# Side-chain requirements for a minibinder against a Vibrionaceae DUF6682 family protein

The target was a DUF6682 family protein from Vibrionaceae, possibly a single domain of it.

Target sequence: MANNTNTKTLIDTAAARVIDKEFIRWSKSDWLRMLHDAYKAVLVVRPDAYTLAYDFSCAAGVEQKLEDDTNLLLNVVNNVGGKSVRGPQDMLLLDNYRPSWRNDPEMDQVDCYMYDERVPQTFYVYPPAKVGLKLRVITSKVPEAPKESDYDGDKPSFLAPIFDNPVVEYMVYQAFSEDNEFAANANKAQLALNSFQTLLGLKNSSDAMNATSYQRDQVKAK

Starting binder: DFLPILFLLLLLLSSNISEELRERRRREVIEAIRATGDDSAIVQFLAAVARAAGGEDDDEERYESYGRSDDPDVRRFYLRLRAFRRMSR

Predicted structure:
Amino acid sequence: MANNTNTKTLIDTAAARVIDKEFIRWSKSDWLRMLHDAYKAVLVVRPDAYTLAYDFSCAAGVEQKLEDDTNLLLNVVNNVGGKSVRGPQDMLLLDNYRPSWRNDPEMDQVDCYMYDERVPQTFYVYPPAKVGLKLRVITSKVPEAPKESDYDGDKPSFLAPIFDNPVVEYMVYQAFSEDNEFAANANKAQLALNSFQTLLGLKNSSDAMNATSYQRDQVKAK
Amino acid sequence: DFLPILFLLLLLLSSNISEELRERRRREVIEAIRATGDDSAIVQFLAAVARAAGGEDDDEERYESYGRSDDPDVRRFYLRLRAFRRMSR
Repeated sequence: MANNTNTKTLIDTAAARVIDKEFIRWSKSDWLRMLHDAYKAVLVVRPDAYTLAYDFSCAAGVEQKLEDDTNLLLNVVNNVGGKSVRGPQDMLLLDNYRPSWRNDPEMDQVDCYMYDERVPQTFYVYPPAKVGLKLRVITSKVPEAPKESDYDGDKPSFLAPIFDNPVVEYMVYQAFSEDNEFAANANKAQLALNSFQTLLGLKNSSDAMNATSYQRDQVKAK
Repeated sequence: DFLPILFLLLLLLSSNISEELRERRRREVIEAIRATGDDSAIVQFLAAVARAAGGEDDDEERYESYGRSDDPDVRRFYLRLRAFRRMSR
């Protein structure tokens, strides 16, 4: 994390590839937009590319709400300083064998969590949590737009260095796609996109659907 | 294979591009879909995302219905794209 490639380096590399180091065709603001779009493209096909592990403070009861910048809850690991949390569990099973489970006494540790990706910013815990109970969670985040201060201040990129090359290729793809009325640029855009897909291991749509660690972890947890 | 369509769609969804460029990209997405002849659930969904980018209320309602799709791949990509559409607006 602290060793991420600097934002300036990623932008300068992409700009050099399209022979625009002086930002004549695309302003710095345009390159920051293209960088943000590249981050988003990586996250669409690799939802686990930008994650935050932190200590989540529970509300009282079973229903827990995540921060607005949360893309998905990936795991609830353990009670902080306490026992592991199992899950995600099927809420229907708990509904069936203990119908009044939501009204059980609040506890200072939870045993399991339940999560439905269709409601991505809400998860449930059992037993009900006391207010302030800390849980170690791992979430997928959506990066904010990089700012001129990230370029000028030489700030780290949001993604790990393994994503540097795909990010640059996607920015190159974007740039050549804007001027694709020239056949040479359309060809260069396609080559950059092919490189982006190859670097991310996306030979076809099945690879994107399988989203290796994220989707497999969700399936295994059930 | 819907990946070529997906990446054209991501170009369409970019923020702060001109209306002229956005309309060209919308045409490119629609042409790519037509050229495949693919009427699978995932391609129908991607078409709905492209149409919703035009801002029509009926198109937005049809897009939202894909969150309830029986196809798990459609649901997964609906969630992935919803988060970025929400942040891009």

All structures and binding outcomes described here were computed, and none was measured experimentally.

## The first two helices and the C-terminal helix

The first variant combined S to H at position 14, E to K at 28, R to S at 80 and S to W at 88. The original residues had hydrogen-bonded, respectively, to the target's D37, N180, V44 and A208 backbone, and K40. There was reason to expect much weaker binding. No reliable pose emerged, perhaps because so many polar anchors were altered together.

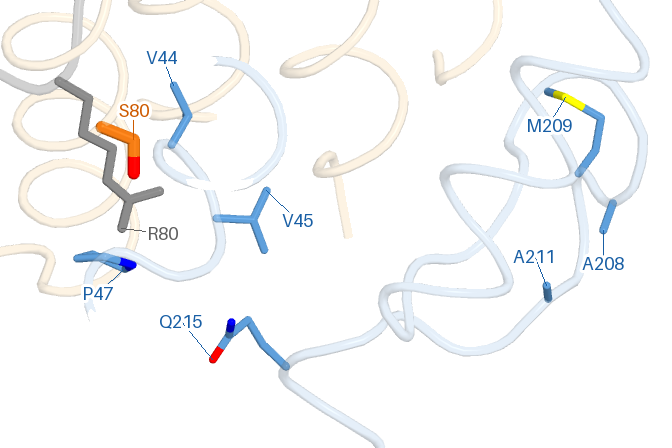
R to S at binder position 80 near target V44, P47 and A208, with the old side chain gray, the new one orange and target residues blue. Only one of the repeated predictions is pictured each time, with dashes for its possible hydrogen bonds; a bond that most other predictions lack is treated as absent in the text.

Next came F to M at position 7 and L to I at 11. F7 had rested against target V45, L193, F196 and Q197, and L11 against Y173 and Q174. With both present, the binder's grip was predicted to stay about the same, and the parent sequence was kept. M7 retained those partners except V45, while I11 still met Y173, suggesting some tolerance for other hydrophobic shapes.

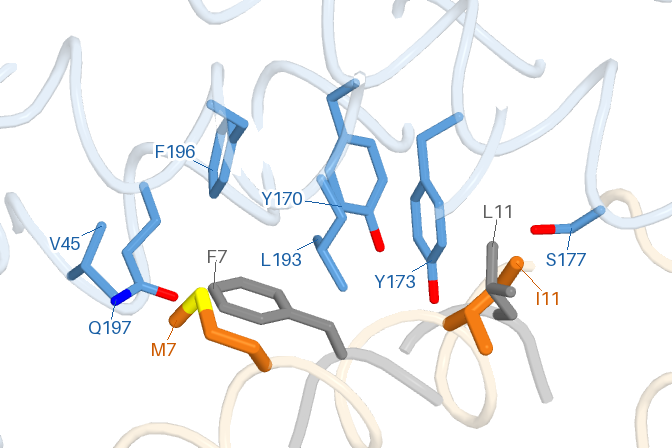
F to M at position 7 and L to I at 11, near target Y173, L193 and F196.

Another variant carried F to I at position 2, L to A at 3, R to H at 24 and R to K at 76. F2 and L3 had lain beside target S205, and R76 had grazed M209. R24 had bonded to the target's S177 and E178 backbone and paired with E181. The modelled complex was far less stable, with no dependable placement. Lost N-terminal packing or histidine's shorter reach could have contributed.

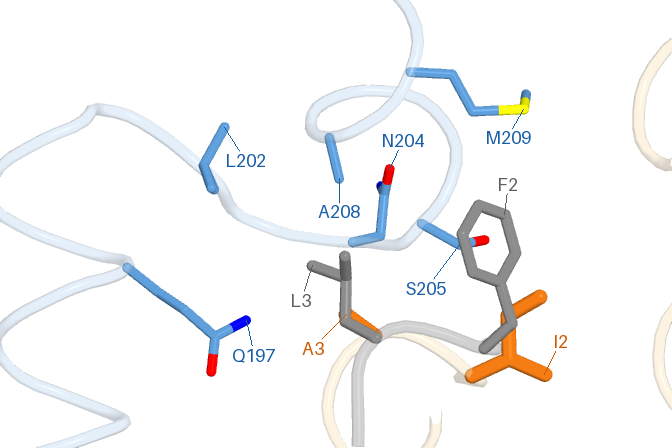
F to I at position 2 and L to A at 3, near target N204, S205 and M209.

## The surface around target V44 and M209

D to L at position 73 was paired with R to Q at 80. D73 had leaned on target M209, while R80 had touched P47 alongside its backbone bonds. This mutant was expected to bind more avidly, and it became the parent sequence. L73 lay against M209 and Q80 against V44, and binder F7 gained target A41 and L202. Leucine plausibly suited methionine better than a carboxylate did, although neither substitution was tested alone.

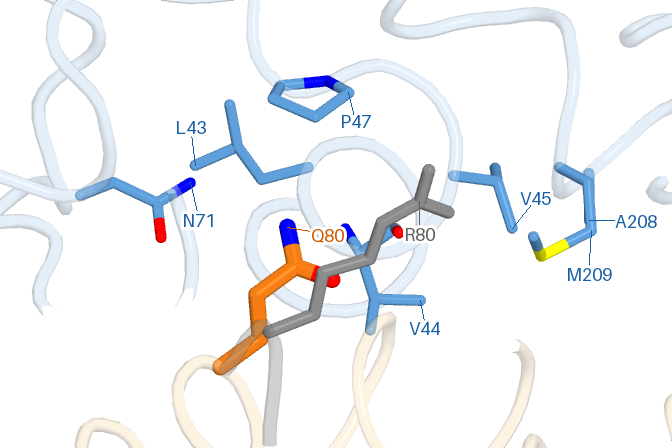
R to Q at position 80, near target V44, P47 and A208.

The following variant made L to I at position 3, P to N at 4, N to D at 16 and Q to R at 80. L3 had contacted target N204 and Q80 had contacted V44, while P4 had only brushed L193 and Q197, and N16 R33. The calculations pointed to weaker binding. I3 and N4 engaged target Q197 and R80 regained P47, but binder R76 lost its bond to the V44 backbone. The neighboring arginines may have competed for space.

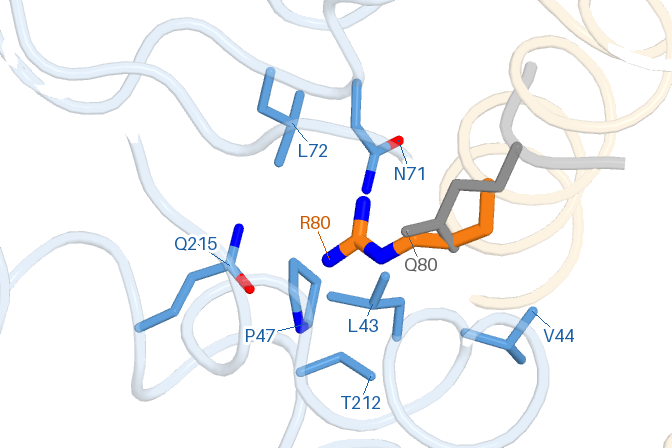
Q to R at position 80, near target V44, P47 and T212.

## The first helix and its flanking contacts

L to T at position 13 accompanied L to I at 21. L13 had skimmed target K40, and L21 had rested on E178. The binder's hold was predicted to loosen greatly, and no convincing pose was found. These modest contacts did not explain the result, though both replacements were β-branched residues, which favor helices less than leucine does.

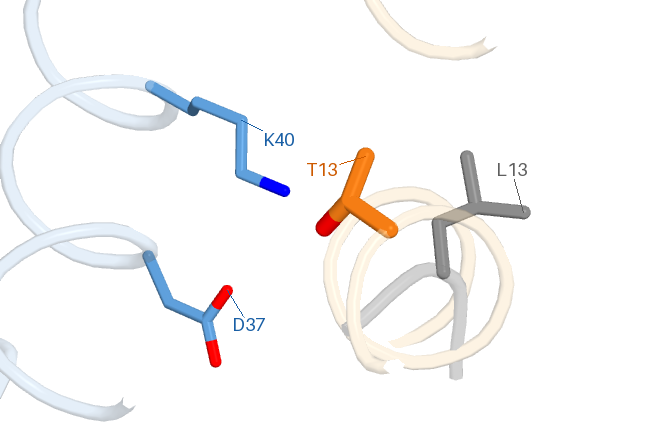
L to T at position 13, with the variant overlaid on the parent's pose near target D37 and K40.

F to L at position 7 was then combined with R to F at 75. F7 had nestled among target A41, V45, Y170, L193, F196, Q197 and L202, while R75 had sat beside the similarly charged R118. The computed complex was much less stable. The binder adopted a different pose, with L7 lacking any consistent partner and F75 meeting target L94, Y97, R98 and Y126. A smaller anchor and a new aromatic patch may together have displaced it.

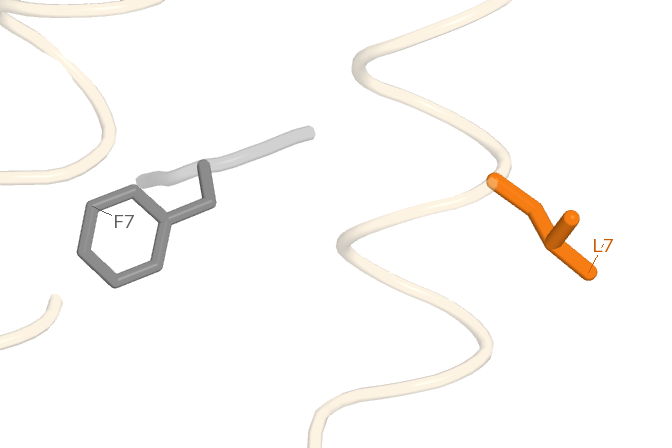
F to L at position 7, with the parent overlaid on the variant's pose and no target residue near enough to draw.

A further variant introduced F to W at position 7, S to D at 14, E to D at 28 and L to G at 79. F7 had occupied its hydrophobic pocket, while S14, E28 and L79 had met target D37, N180 and P120, respectively. This mutant was expected to bind far less avidly and could not be placed reliably. Possible causes included crowding by tryptophan, repulsion between binder D14 and target D37, and a helix destabilized by glycine.

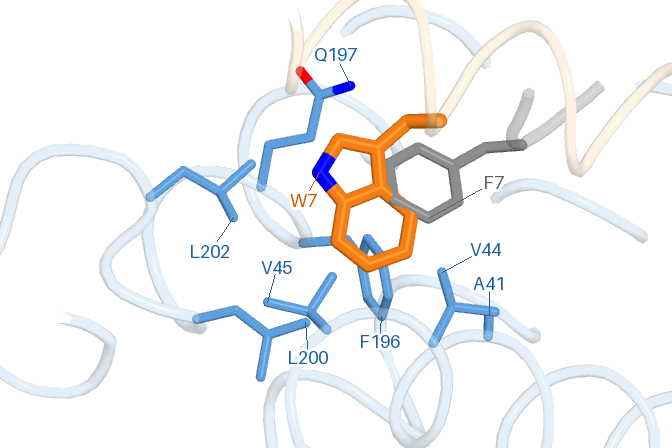
F to W at position 7, near target V45, F196 and L202.

L to I at position 3 and P to N at 4 returned, now with E to A at 28 and Q to A at 80. L3 had touched target N204, P4 had grazed L193 and Q197, E28 had bonded to N180, and Q80 had met V44. Much weaker binding was predicted. N4 bonded to target Q197 and A80 still reached V44, but A28 had no lasting partner, and binder R24 lost its S177 backbone bond. The second helix may have lost its polar attachment.

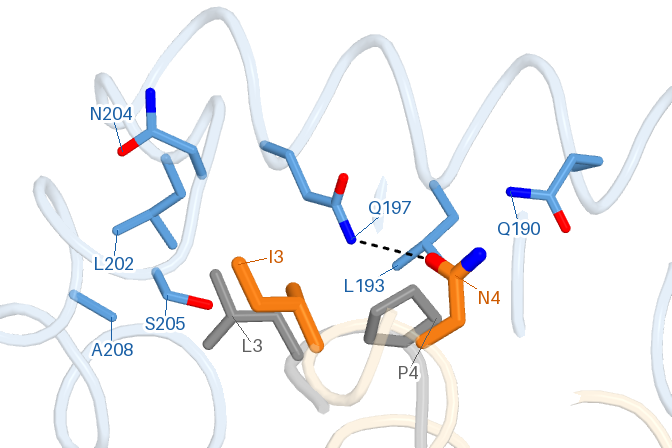
L to I at position 3 and P to N at 4, near target Q197 and N204.

Next were L to E at position 11 and S to T at 14. L11 had lain against target Y170, Y173 and Q174, and S14 had bonded to D37. With these substitutions, the modelled hold loosened. E11 hydrogen-bonded to Y170 and Q174, and T14 switched to K40. The new bonds probably did not repay the cost of placing a charge against an aromatic surface.

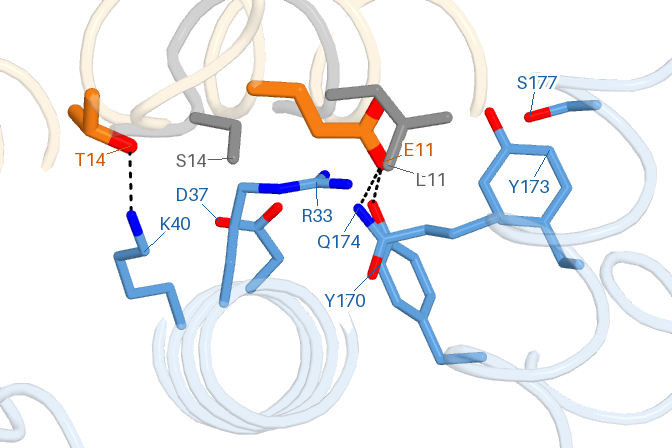
L to E at position 11 and S to T at 14, near target D37, K40, Y170 and Q174.

## The N-terminus and the C-terminal helix

One variant joined D to Y at position 1, P to V at 4, L to V at 6 and R to Y at 75. D1, P4 and L6 had made only glancing contact with target S205, L193 and Q197, and V44, respectively, while R75 had adjoined R118. The complex was predicted to be far less stable, and no trustworthy pose resulted. The original contacts offered no clear explanation.

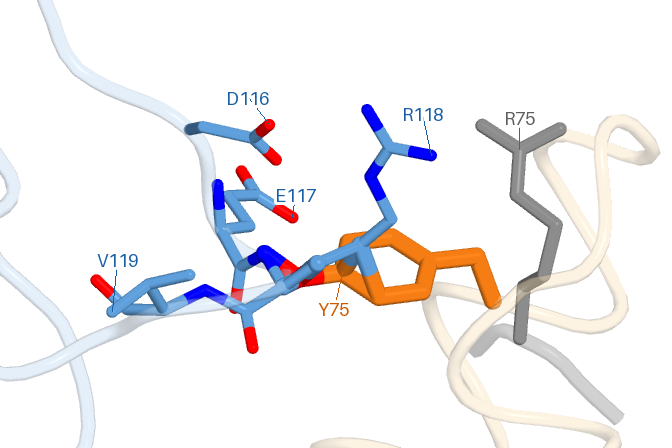
R to Y at position 75, near target E117 and R118.

P to N at position 4 was then paired with R to K at 76. P4 had lightly touched target L193 and Q197. R76 had rested on M209 and bonded to T212 and the V44 and A208 backbone. The mutant was expected to bind much less avidly. N4 again bonded to Q197, while K76 kept M209 and formed a salt bridge with E117. Lysine apparently could not reproduce the guanidinium group's hydrogen bonds, although its effect was not isolated.

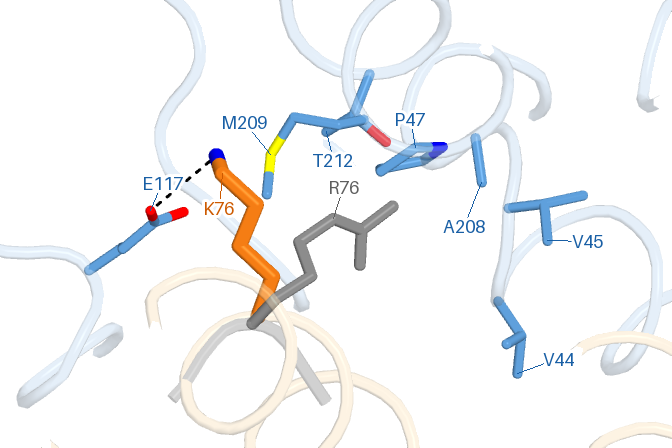
R to K at position 76, near target V44, E117, A208 and T212.

F to H at position 7, in the hydrophobic pocket, came with Q to M at 80, beside target V44. There was reason to expect far weaker binding. H7 bonded to target Y170 and kept L193 and F196, but left A41, V45, Q197 and L202. M80 stayed on V44, while binder R76 lost its V44 and T212 bonds. The smaller, polar ring probably filled the pocket poorly.

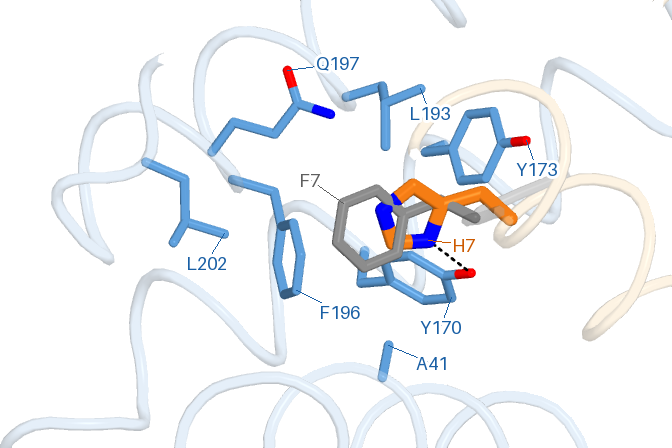
F to H at position 7, near target Y170, L193 and F196.

Another variant brought together L to I at position 10, R to A at 25, E to Q at 28 and R to A at 76. L10 had contacted target A41 and V44, R25 had bonded to S177, E28 to N180, and R76 to V44, A208 and T212. The hold was predicted to loosen sharply, with no credible pose. Removing hydrogen-bonding arginines from separate helices was a plausible cause.

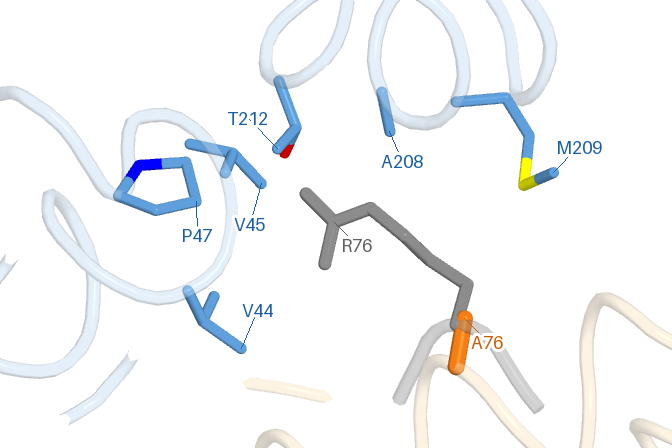
R to A at position 76, with the variant overlaid on the parent's pose near target V44, A208 and T212.

P to N at position 4 was also tried with L to F at 6, N to G at 16 and R to E at 51. P4 had grazed target L193 and Q197, L6 V44, and N16 R33, while R51 had no regular partner. The modelled complex was more stable, and this variant became the parent sequence. N4 bonded to target Q190 as well as Q197, F6 settled against V44, and binder D1 regained bonds to S205. G16 and E51 added no contacts. Fuller coverage of V44 may have helped, but N4 had also appeared in poorer variants, and no single substitution could be credited.

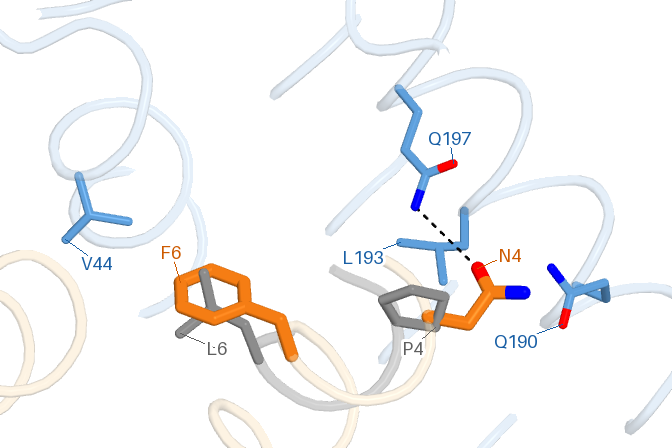
P to N at position 4 and L to F at 6, near target V44, Q190 and Q197.

## The interface as a whole

That last variant was the best overall, with a confidently modelled interface and far better predicted binding than the start. It carried N4, F6, G16, E51, L73 and Q80.

Final binder: DFLNIFFLLLLLLSSGISEELRERRRREVIEAIRATGDDSAIVQFLAAVAEAAGGEDDDEERYESYGRSDDPLVRRFYLQLRAFRRMSR

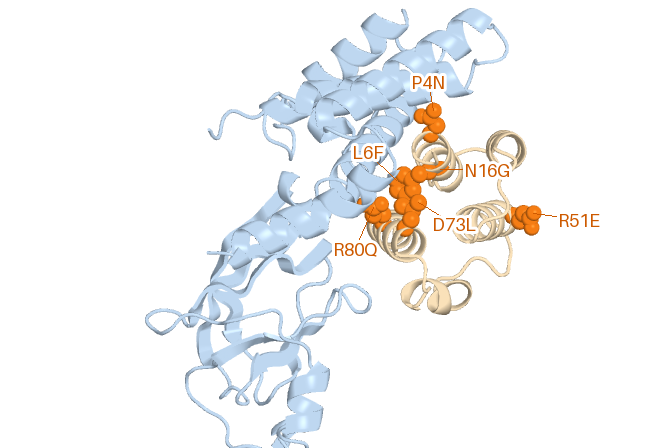
The final complex, with the target pale blue, the binder pale orange and side chains differing from the start as orange spheres.

The predictions favored a hydrophobic first helix: F7 against target Y170, L193, F196 and L202, L10 against A41, L11 against Y173, and F6 against V44. Methionine at 7 with isoleucine at 11 was tolerated. On the C-terminal helix, they favored L73 against target M209, F84 beside K40 and V44, glutamine at 80 and arginine at 76, though that arginine's partners varied between models.

Around this core, the favored design used polar side chains: binder N4 for target Q190 and Q197, S14 for D37, R24 for the S177 and E178 backbone, E28 for N180, and S88 for K40. The predictions argued against leucine, tryptophan or histidine at 7, a charge at 11, aromatics at 75, and replacing E28 or R76. Each of these was tested only alongside other substitutions, so the cautions remained inferences.